# Editing a nanobody against a PqqD family protein

The target, a PqqD family protein from Eubacteriales: MSDRNKKSGNYLDRIPVRAEHILWTVEESGLVTLDVENRGIFHRFAQRFFHKPKISHIHLDPMGSFVWCLIDGSRDILNLSASVKERFGEEASPLYERLSKYFQVLHSYGFISFR

The starting nanobody: QVQLVESGGGLAQAGGSLRLSCAASGRTLSSYSVAWFRQPPGKEREFVAAGLLSAGSTYYADSVKGRFTISRDNAKNTVYLQMNSLKPEDTAVYYCAAALGLYSDGEDIYDYWGQGTQVTVSS

This is the structural model for those sequences.
């Protein structure tokens, strides 16, 4: 890894991979909805008693939808961020904070893993 | 960081209208996704509407589509929920919430929450 990449920390070097059995839909507008598979009563019980997140759907905004479609198991977050900046320009600001939060949330719900 | 204060709640008749405001201080909302949630009496808090960073990027719960409209005024650092054609089942405490980045209909991505404003709709 080059010295330039270490400036952003190890997280941007992570390579996201979409989980194999995620149900998701794409509208004609390009907006993506990720569906939480029915995890049964036990998971919902854990959410209530252990303050885990409640979620049945994640509706991604235009930037999140764009990134979701680019996840290929090969590009790291830094590379994906370059594509986001090219597509959205200043609208993506603050770019690295937003992308880091995006991947952390998706990872916490099991929609992605990291190689 | 960001403090959110809801206002505009109160009593309304069925078929009437109210406009809720969510005023932010500390930071501008221009980089934040903002959502409205509500908690009906004796029920869990539920998603109402989300306003995204770009125009045309809004999402509404099915129960409020066509009746409620979310909007923002960046100059006033304020987000609005226009509630038309009110029904008794719209009675709830309404909360605004903000997150940097994405939005969802789940509560857990939102970092900042207001204290809530009561809306009561009588038949």
């Amino acid at each position: 890894m080059s010295d330039r990449n270490k400036k952003s920390g190890n997280y941007l070097d992570r390579i996201p991979v979409r989980a194999e059995h995620i149900l998701w839909t794409v509208e004609e507008s390009g907006l993506v909805t990720l569906d939480v598979e029915n995890r049964g009563i036990f998971h919902r019980f854990a959410q209530r008693f252990f303050h885990k997140p409640k979620i049945s759907h994640i509706h991604l905004d235009p930037m999140g939808s764009f990134v979701w479609c680019l996840i290929d198991g090969s590009r790291d977050i830094l590379n994906l961020s370059a594509s986001v900046k090219e597509r959205f320009g200043e609208e993506a600001s603050p770019l690295y904070e937003r992308l880091s939060k995006y991947f952390q949330v998706l990872h916490s719900y099991g929609f992605i893993s990291f190689r | 960081q960001v403090q959110l204060v809801e206002s505009g709640g109160g009593l309304a008749q069925a078929g009437g209208s109210l406009r809720l405001s969510c005023a932010a201080s500390g930071r501008t909302l221009s980089s934040y996704s903002v959502a409205w949630f509500r908690q009906p009496p004796g029920k869990e808090r539920e998603f109402v509407a989300a306003g995204l960073l770009s125009a045309g990027s809004t999402y509404y719960a099915d129960s409020v589509k066509g009746r409620f409209t979310i909007s923002r005024d960046n100059a006033k650092n304020t987000v609005y929920l226009q509630m038309n054609s009110l029904k008794p089942e719209d009675t709830a405490v309404y909360y605004c919430a903000a997150a940097l980045g994405l939005y969802s209909d789940g509560e857990d991505i939102y970092d900042y929450w207001g204290q809530g404003t009561q809306v009561t709709v009588s038949s």

The site combined a target strand around His59 with helices carrying Pro62, Arg98, Tyr102 and Tyr109. The nanobody initially reached it through its CDR2 and CDR3 loops.

All structures and outcomes here were computed, and none was confirmed by experiment. Numbering is sequential along each chain, with no antibody scheme. Each round was compared with the template, the best design up to that point.

## Round 1

With Leu102→Ile/Tyr103→Arg/Asp111→Asn, the complex was predicted to be looser, so the template stayed. The original residues had touched target Tyr102, touched target His59 and formed a salt bridge with target Lys101, respectively. The variant could not be placed reliably, leaving the cause unclear.

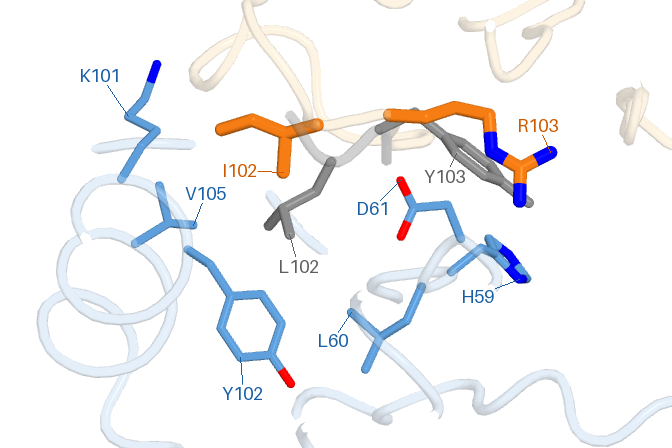
Leu102→Ile/Tyr103→Arg overlaid on the earlier pose near target His59 and Tyr102, with old side chains gray, new ones orange and target residues blue. Each close-up shows one of several predicted models, with close polar atoms joined by dashes; the text follows the consensus of the predictions, so the two can differ.

## Round 2

There was reason to expect stronger binding from Tyr103→Phe/Gly106→Ile, which became the template. Binder Tyr103 had rested on target His59, whereas Phe103 settled among target Ile58, Leu60, Tyr102, Val105 and Leu106. Shedding the hydroxyl plausibly suited this greasy pocket. Binder Ile106 may also have helped, reaching target Ile58 and Tyr109 where glycine had no lasting contact.

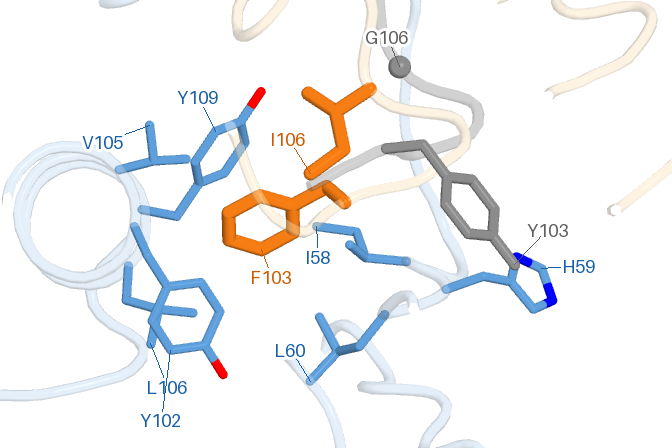
Tyr103→Phe/Gly106→Ile with target Ile58, Leu60, Tyr102, Val105 and Tyr109.

## Round 3

Under Phe103→Tyr/Asp105→Thr, the modelled interface weakened, and the template stood. The restored tyrosine left the pocket for target His59, consistent with a hydroxyl being costly to bury. Binder Thr105 also lost aspartate's hydrogen bonds to that histidine, so either edit could have been responsible.

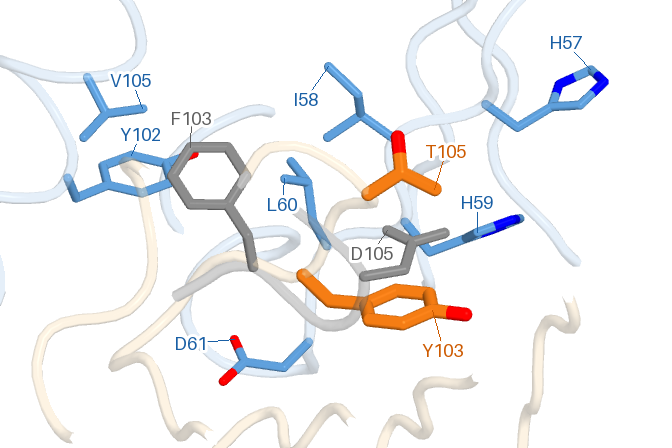
Phe103→Tyr/Asp105→Thr with target Ile58, His59 and Leu60.

## Round 4

Tyr59→Phe/Leu102→Pro/Phe103→Pro seemed highly unfavorable to predicted binding and was discarded. The binder shifted. Its Phe59 lacked the hydroxyl to hydrogen-bond with target His59, position 102 lost its backbone bond to target Asp61, and Pro103 touched only that aspartate, abandoning the pocket.

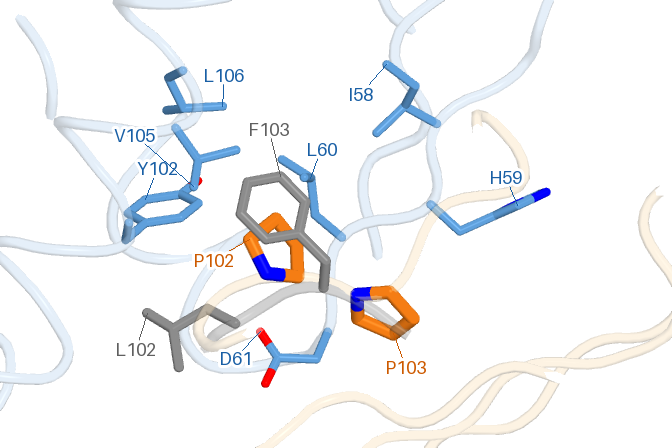
Leu102→Pro/Phe103→Pro with target Leu60, Asp61 and Tyr102.

## Round 5

Given Ser54→Tyr/Leu102→Pro/Ser104→Trp, predicted binding rose, making this the template. Binder Ser54 had hydrogen-bonded to target Glu91; Tyr54 spread over target Asp61, Pro62, Met63, Phe88 and Glu91 and bonded to Arg98. Binder Trp104 kept serine's backbone pairing with target His59 while covering target Leu31, Leu60, Asp61 and Pro62. The large rings probably helped by burying more surface.

Binder Pro102 retained the backbone bond to target Asp61 this time, so proline could fit here.

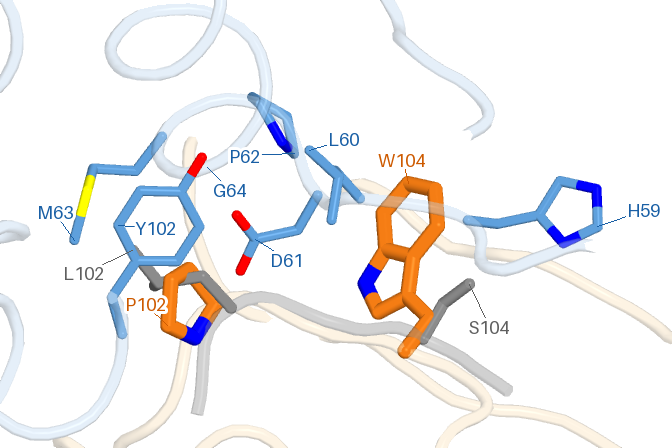
Leu102→Pro/Ser104→Trp with target His59, Asp61, Pro62 and Tyr102.

## Round 6

For the Tyr54→Phe/Ala99→Ile variant, computed binding strength shrank, and neither edit was kept. Binder Phe54 preserved most of the packing but lost the hydrogen bond to target Arg98, suggesting that this hydroxyl was useful. Binder Ile99 newly touched target Lys101, while the binder's Ile109 lost a backbone bond to that lysine.

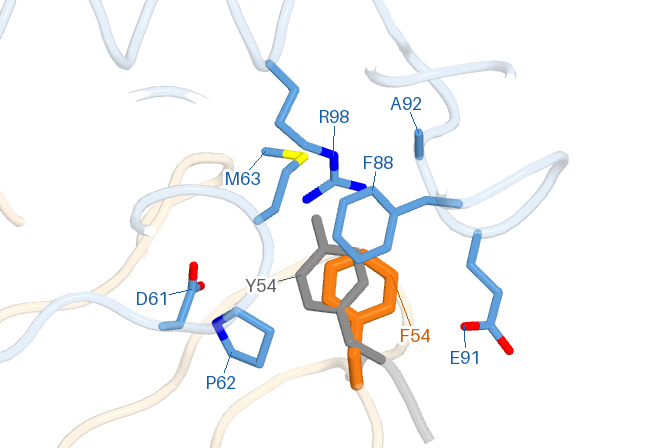
Tyr54→Phe with target Met63, Phe88, Glu91 and Arg98.

## Round 7

With Ser31→Asn/Ala99→Thr/Gly101→Leu, the complex was predicted to be tighter, and it became the template. Binder Asn31 kept serine's backbone bond to target Arg98, and its longer amide side chain bonded to the backbone of target Glu90, Glu91 and Ser93. Where glycine had only grazed the surface, binder Leu101 lay against target Lys101, Tyr102 and Val105. Both plausibly contributed; binder Thr99, like alanine, made no persistent contact.

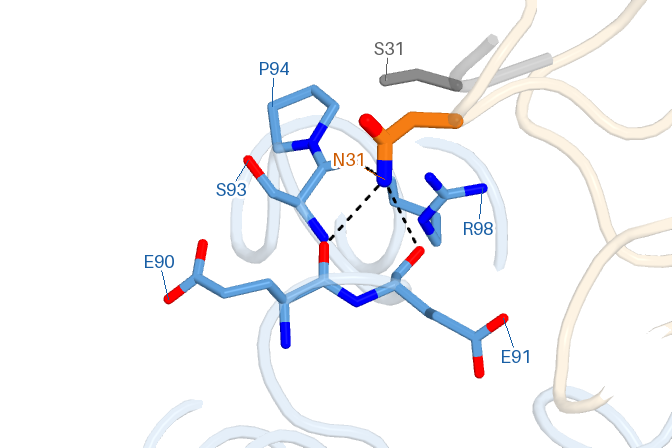
Ser31→Asn with target Glu90, Glu91, Ser93 and Arg98.

## Round 8

There was reason to expect much weaker binding from Ser57→Leu/Phe103→Leu/Asp108→His, and the template remained. Binder Leu103 kept part of the pocket but missed target Val105 and Leu106, suggesting that greasiness could not replace the ring's reach. Binder Leu57 met target Pro62 just as serine had, and position 108 stayed peripheral.

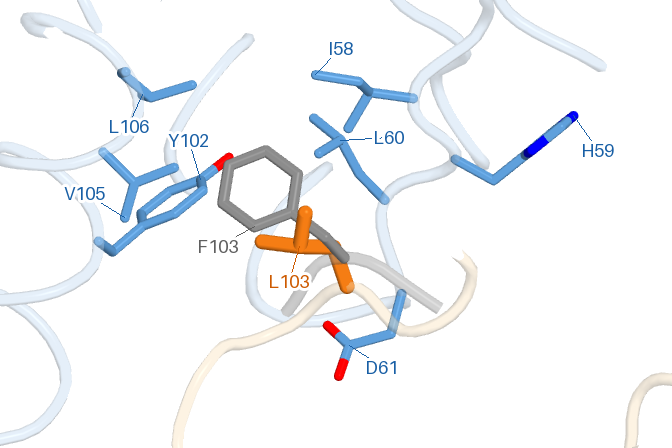
Phe103→Leu with target Ile58, Leu60, Val105 and Leu106.

## Round 9

Under Leu101→Asn/Pro102→Met/Ile109→Ser, the modelled interface became far weaker, so the edits were dropped. Polar binder Asn101 lost target Tyr102 and Val105, a likely cost. Binder Met102 held the backbone bond to target Asp61 and extended to target Arg98 and Leu99, evidently without compensating. Position 109 of the binder remained marginal.

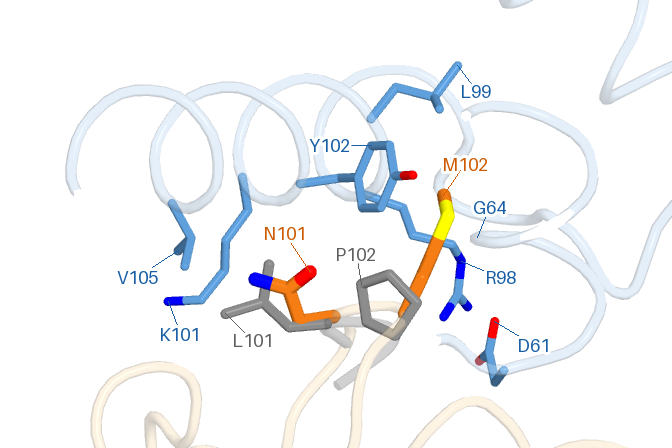
Leu101→Asn/Pro102→Met with target Asp61, Leu99, Tyr102 and Val105.

## Round 10

Leu53→Ser/Asp105→Glu/Ile106→Leu appeared very unfavorable to predicted binding and was set aside. Binder Glu105 still hydrogen-bonded to target His59 but no longer nestled against it. Binder Leu106 added target Phe45 and Phe49, and position 53 remained peripheral. These changes hardly explained so large a drop, though binder Asn31 also lost its bonds to target Glu90 and Glu91.

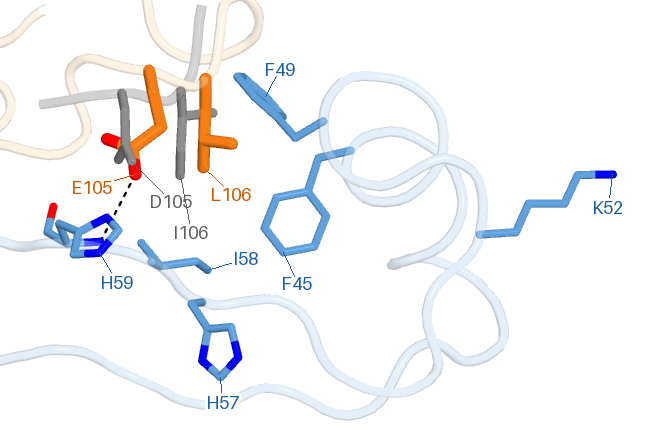
Asp105→Glu/Ile106→Leu with target Phe45, Phe49, Ile58 and His59.

## Round 11

Given Ala55→Val/Leu100→Phe/Asp108→Glu, predicted binding fell steeply, leaving the template unchanged. Binder Val55 touched target Pro62 but lost alanine's backbone bond to target Glu91. Binder Phe100 traded target Pro94 for Lys101, while Glu108 only brushed the target. The added bulk may have displaced the binder from the target's Glu90–Pro94 stretch, where binder Asn31 also lost contacts.

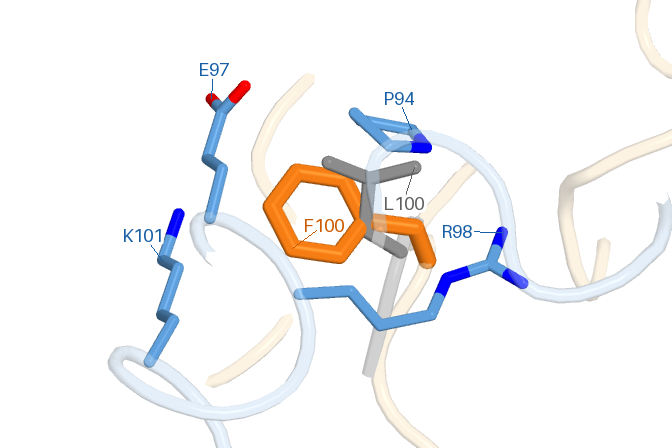
Leu100→Phe with target Pro94, Glu97, Arg98 and Lys101.

## Round 12

For Ala55→Leu/Asp105→Asn/Asp108→Ile, computed binding strength shrank sharply, and the variant was rejected. It had no dependable pose to inspect. The edits altered the binder residues bonded to target Glu91 and His59 and removed negative charge, but the cause remained unresolved.

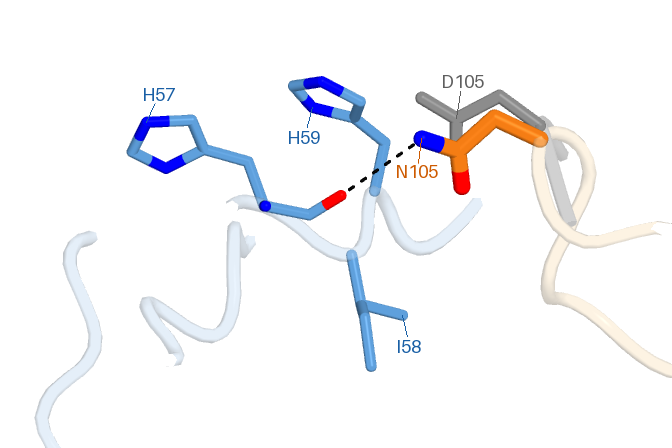
Asp105→Asn with target His57, Ile58 and His59.

## Round 13

With Ala55→His/Leu101→Asp/Glu107→Tyr, the complex was predicted to be much looser, so the template held. The binder moved, and its His55 lost the bond to target Glu91. Binder Asp101 touched only target Lys101, suggesting that an opposite charge was a poor substitute for covering target Tyr102 and Val105. Position 107 stayed out of steady contact.

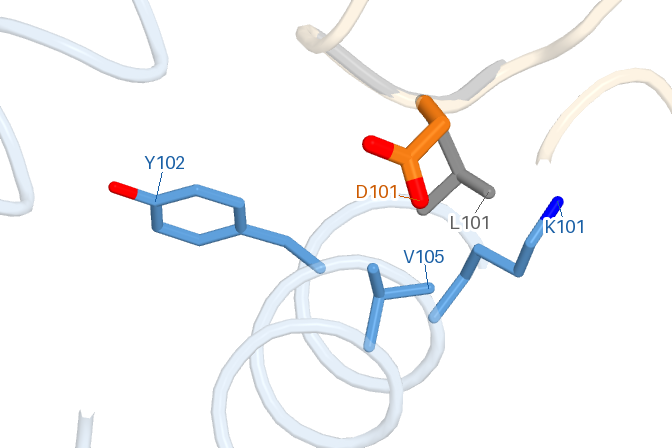
Leu101→Asp with target Lys101, Tyr102 and Val105.

## Round 14

There was reason to expect far weaker binding from Asn31→Thr/Tyr59→Arg/Phe103→Arg, which was not adopted. In a shifted pose, the shorter binder Thr31 lacked asparagine's side-chain bonds, and binder Arg59 lost the hydrogen bond to target His59. Binder Arg103 stayed outside the pocket, as expected of a charge facing nonpolar walls.

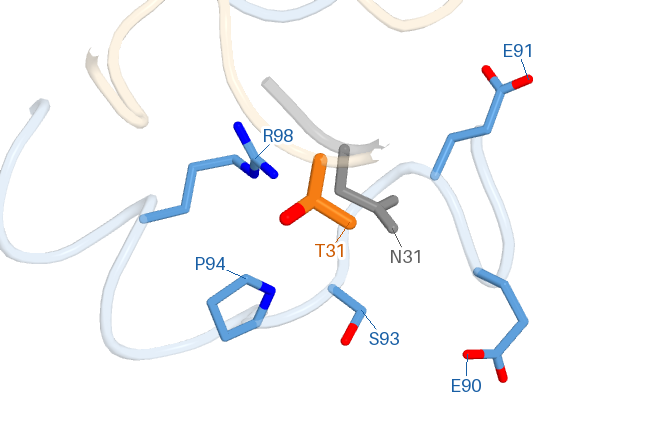
Asn31→Thr with target Glu90, Glu91, Ser93 and Arg98.

## Round 15

Under Pro102→Ala/Phe103→Tyr/Ile106→Leu, the modelled interface weakened greatly, and the template was retained. No trustworthy pose emerged. Tyrosine at binder position 103 had missed the pocket before, making it a suspect, but the other edits also replaced residues that touched the target.

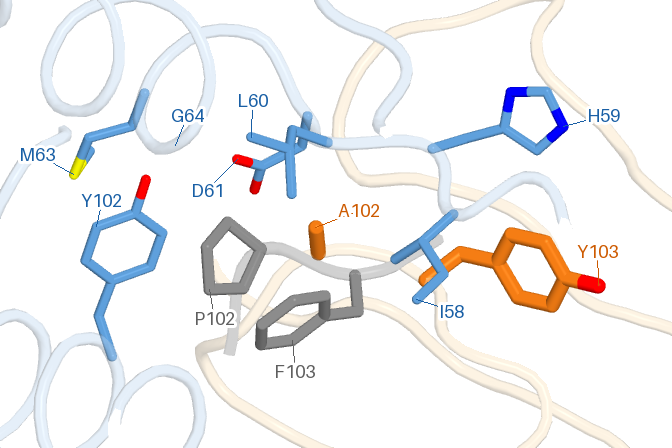
Pro102→Ala/Phe103→Tyr with target Leu60, Asp61, Met63 and Tyr102.

## Round 16

Trp104→Tyr/Asp105→His/Glu107→Ile seemed strongly unfavorable to predicted binding and was not kept. Binder Tyr104 touched only target His59, losing tryptophan's broad coverage and backbone pairing. Binder His105 exchanged target His59 for His57 and Ile58, and Ile107 found no stable partner. A loosened grip on the target strand was the likely cost.

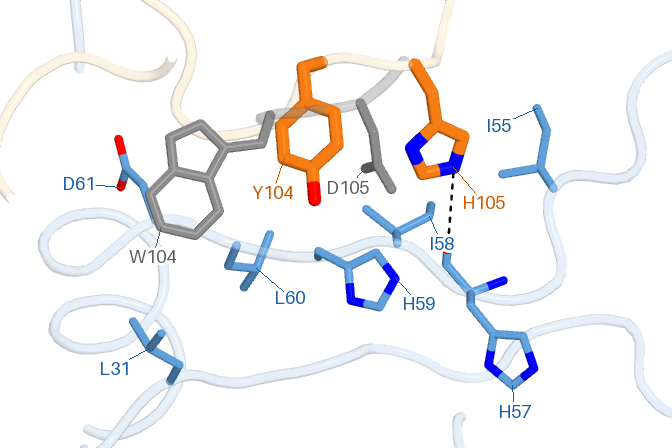
Trp104→Tyr/Asp105→His with target Leu31, His57, His59 and Leu60.

## The resulting design

The best design came from round 7 and included the edits of rounds 2 and 5. Its interface was modelled confidently, and it was predicted to bind far better than the start.

Its sequence: QVQLVESGGGLAQAGGSLRLSCAASGRTLSNYSVAWFRQPPGKEREFVAAGLLYAGSTYYADSVKGRFTISRDNAKNTVYLQMNSLKPEDTAVYYCAATLLPFWDIEDIYDYWGQGTQVTVSS

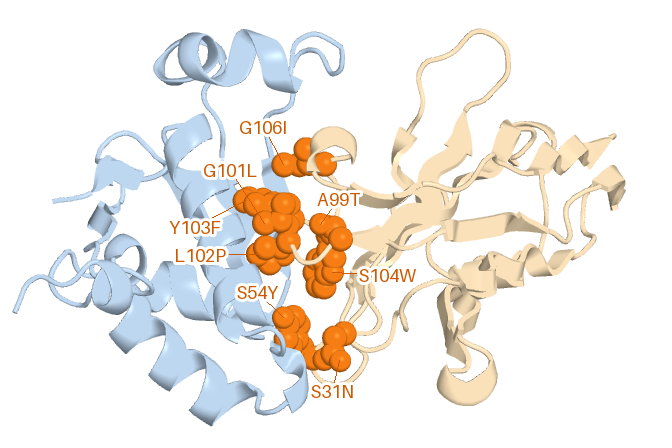
The final complex, with the target pale blue, the binder pale orange and side chains that differ from the start as orange spheres.

## What this target wants

Edits always came in groups, so single-position preferences are inferences. The predictions favored a CDR3 that paired with the target strand and covered the nonpolar surface beside it. On the binder, that meant Phe103 in the pocket between target Leu60 and Val105, with Leu101 and Ile106 alongside and Leu100 against target Pro94 and Arg98. Binder Pro102 and the broad Trp104 supplied backbone bonds to target Asp61 and His59, while binder Asp105 and Tyr59 hydrogen-bonded to that histidine.

Around target Glu91, the predictions favored the binder's Asn31 amide for bonding to backbone, a small Ala55, and Tyr54, whose ring packed while its hydroxyl could engage target Arg98.

They disfavored variants with polar or smaller residues at binder position 103, polar residues at 101, added bulk at 55, or any tested replacement for Asp105. Extra contacts elsewhere did not make up for losing these anchors.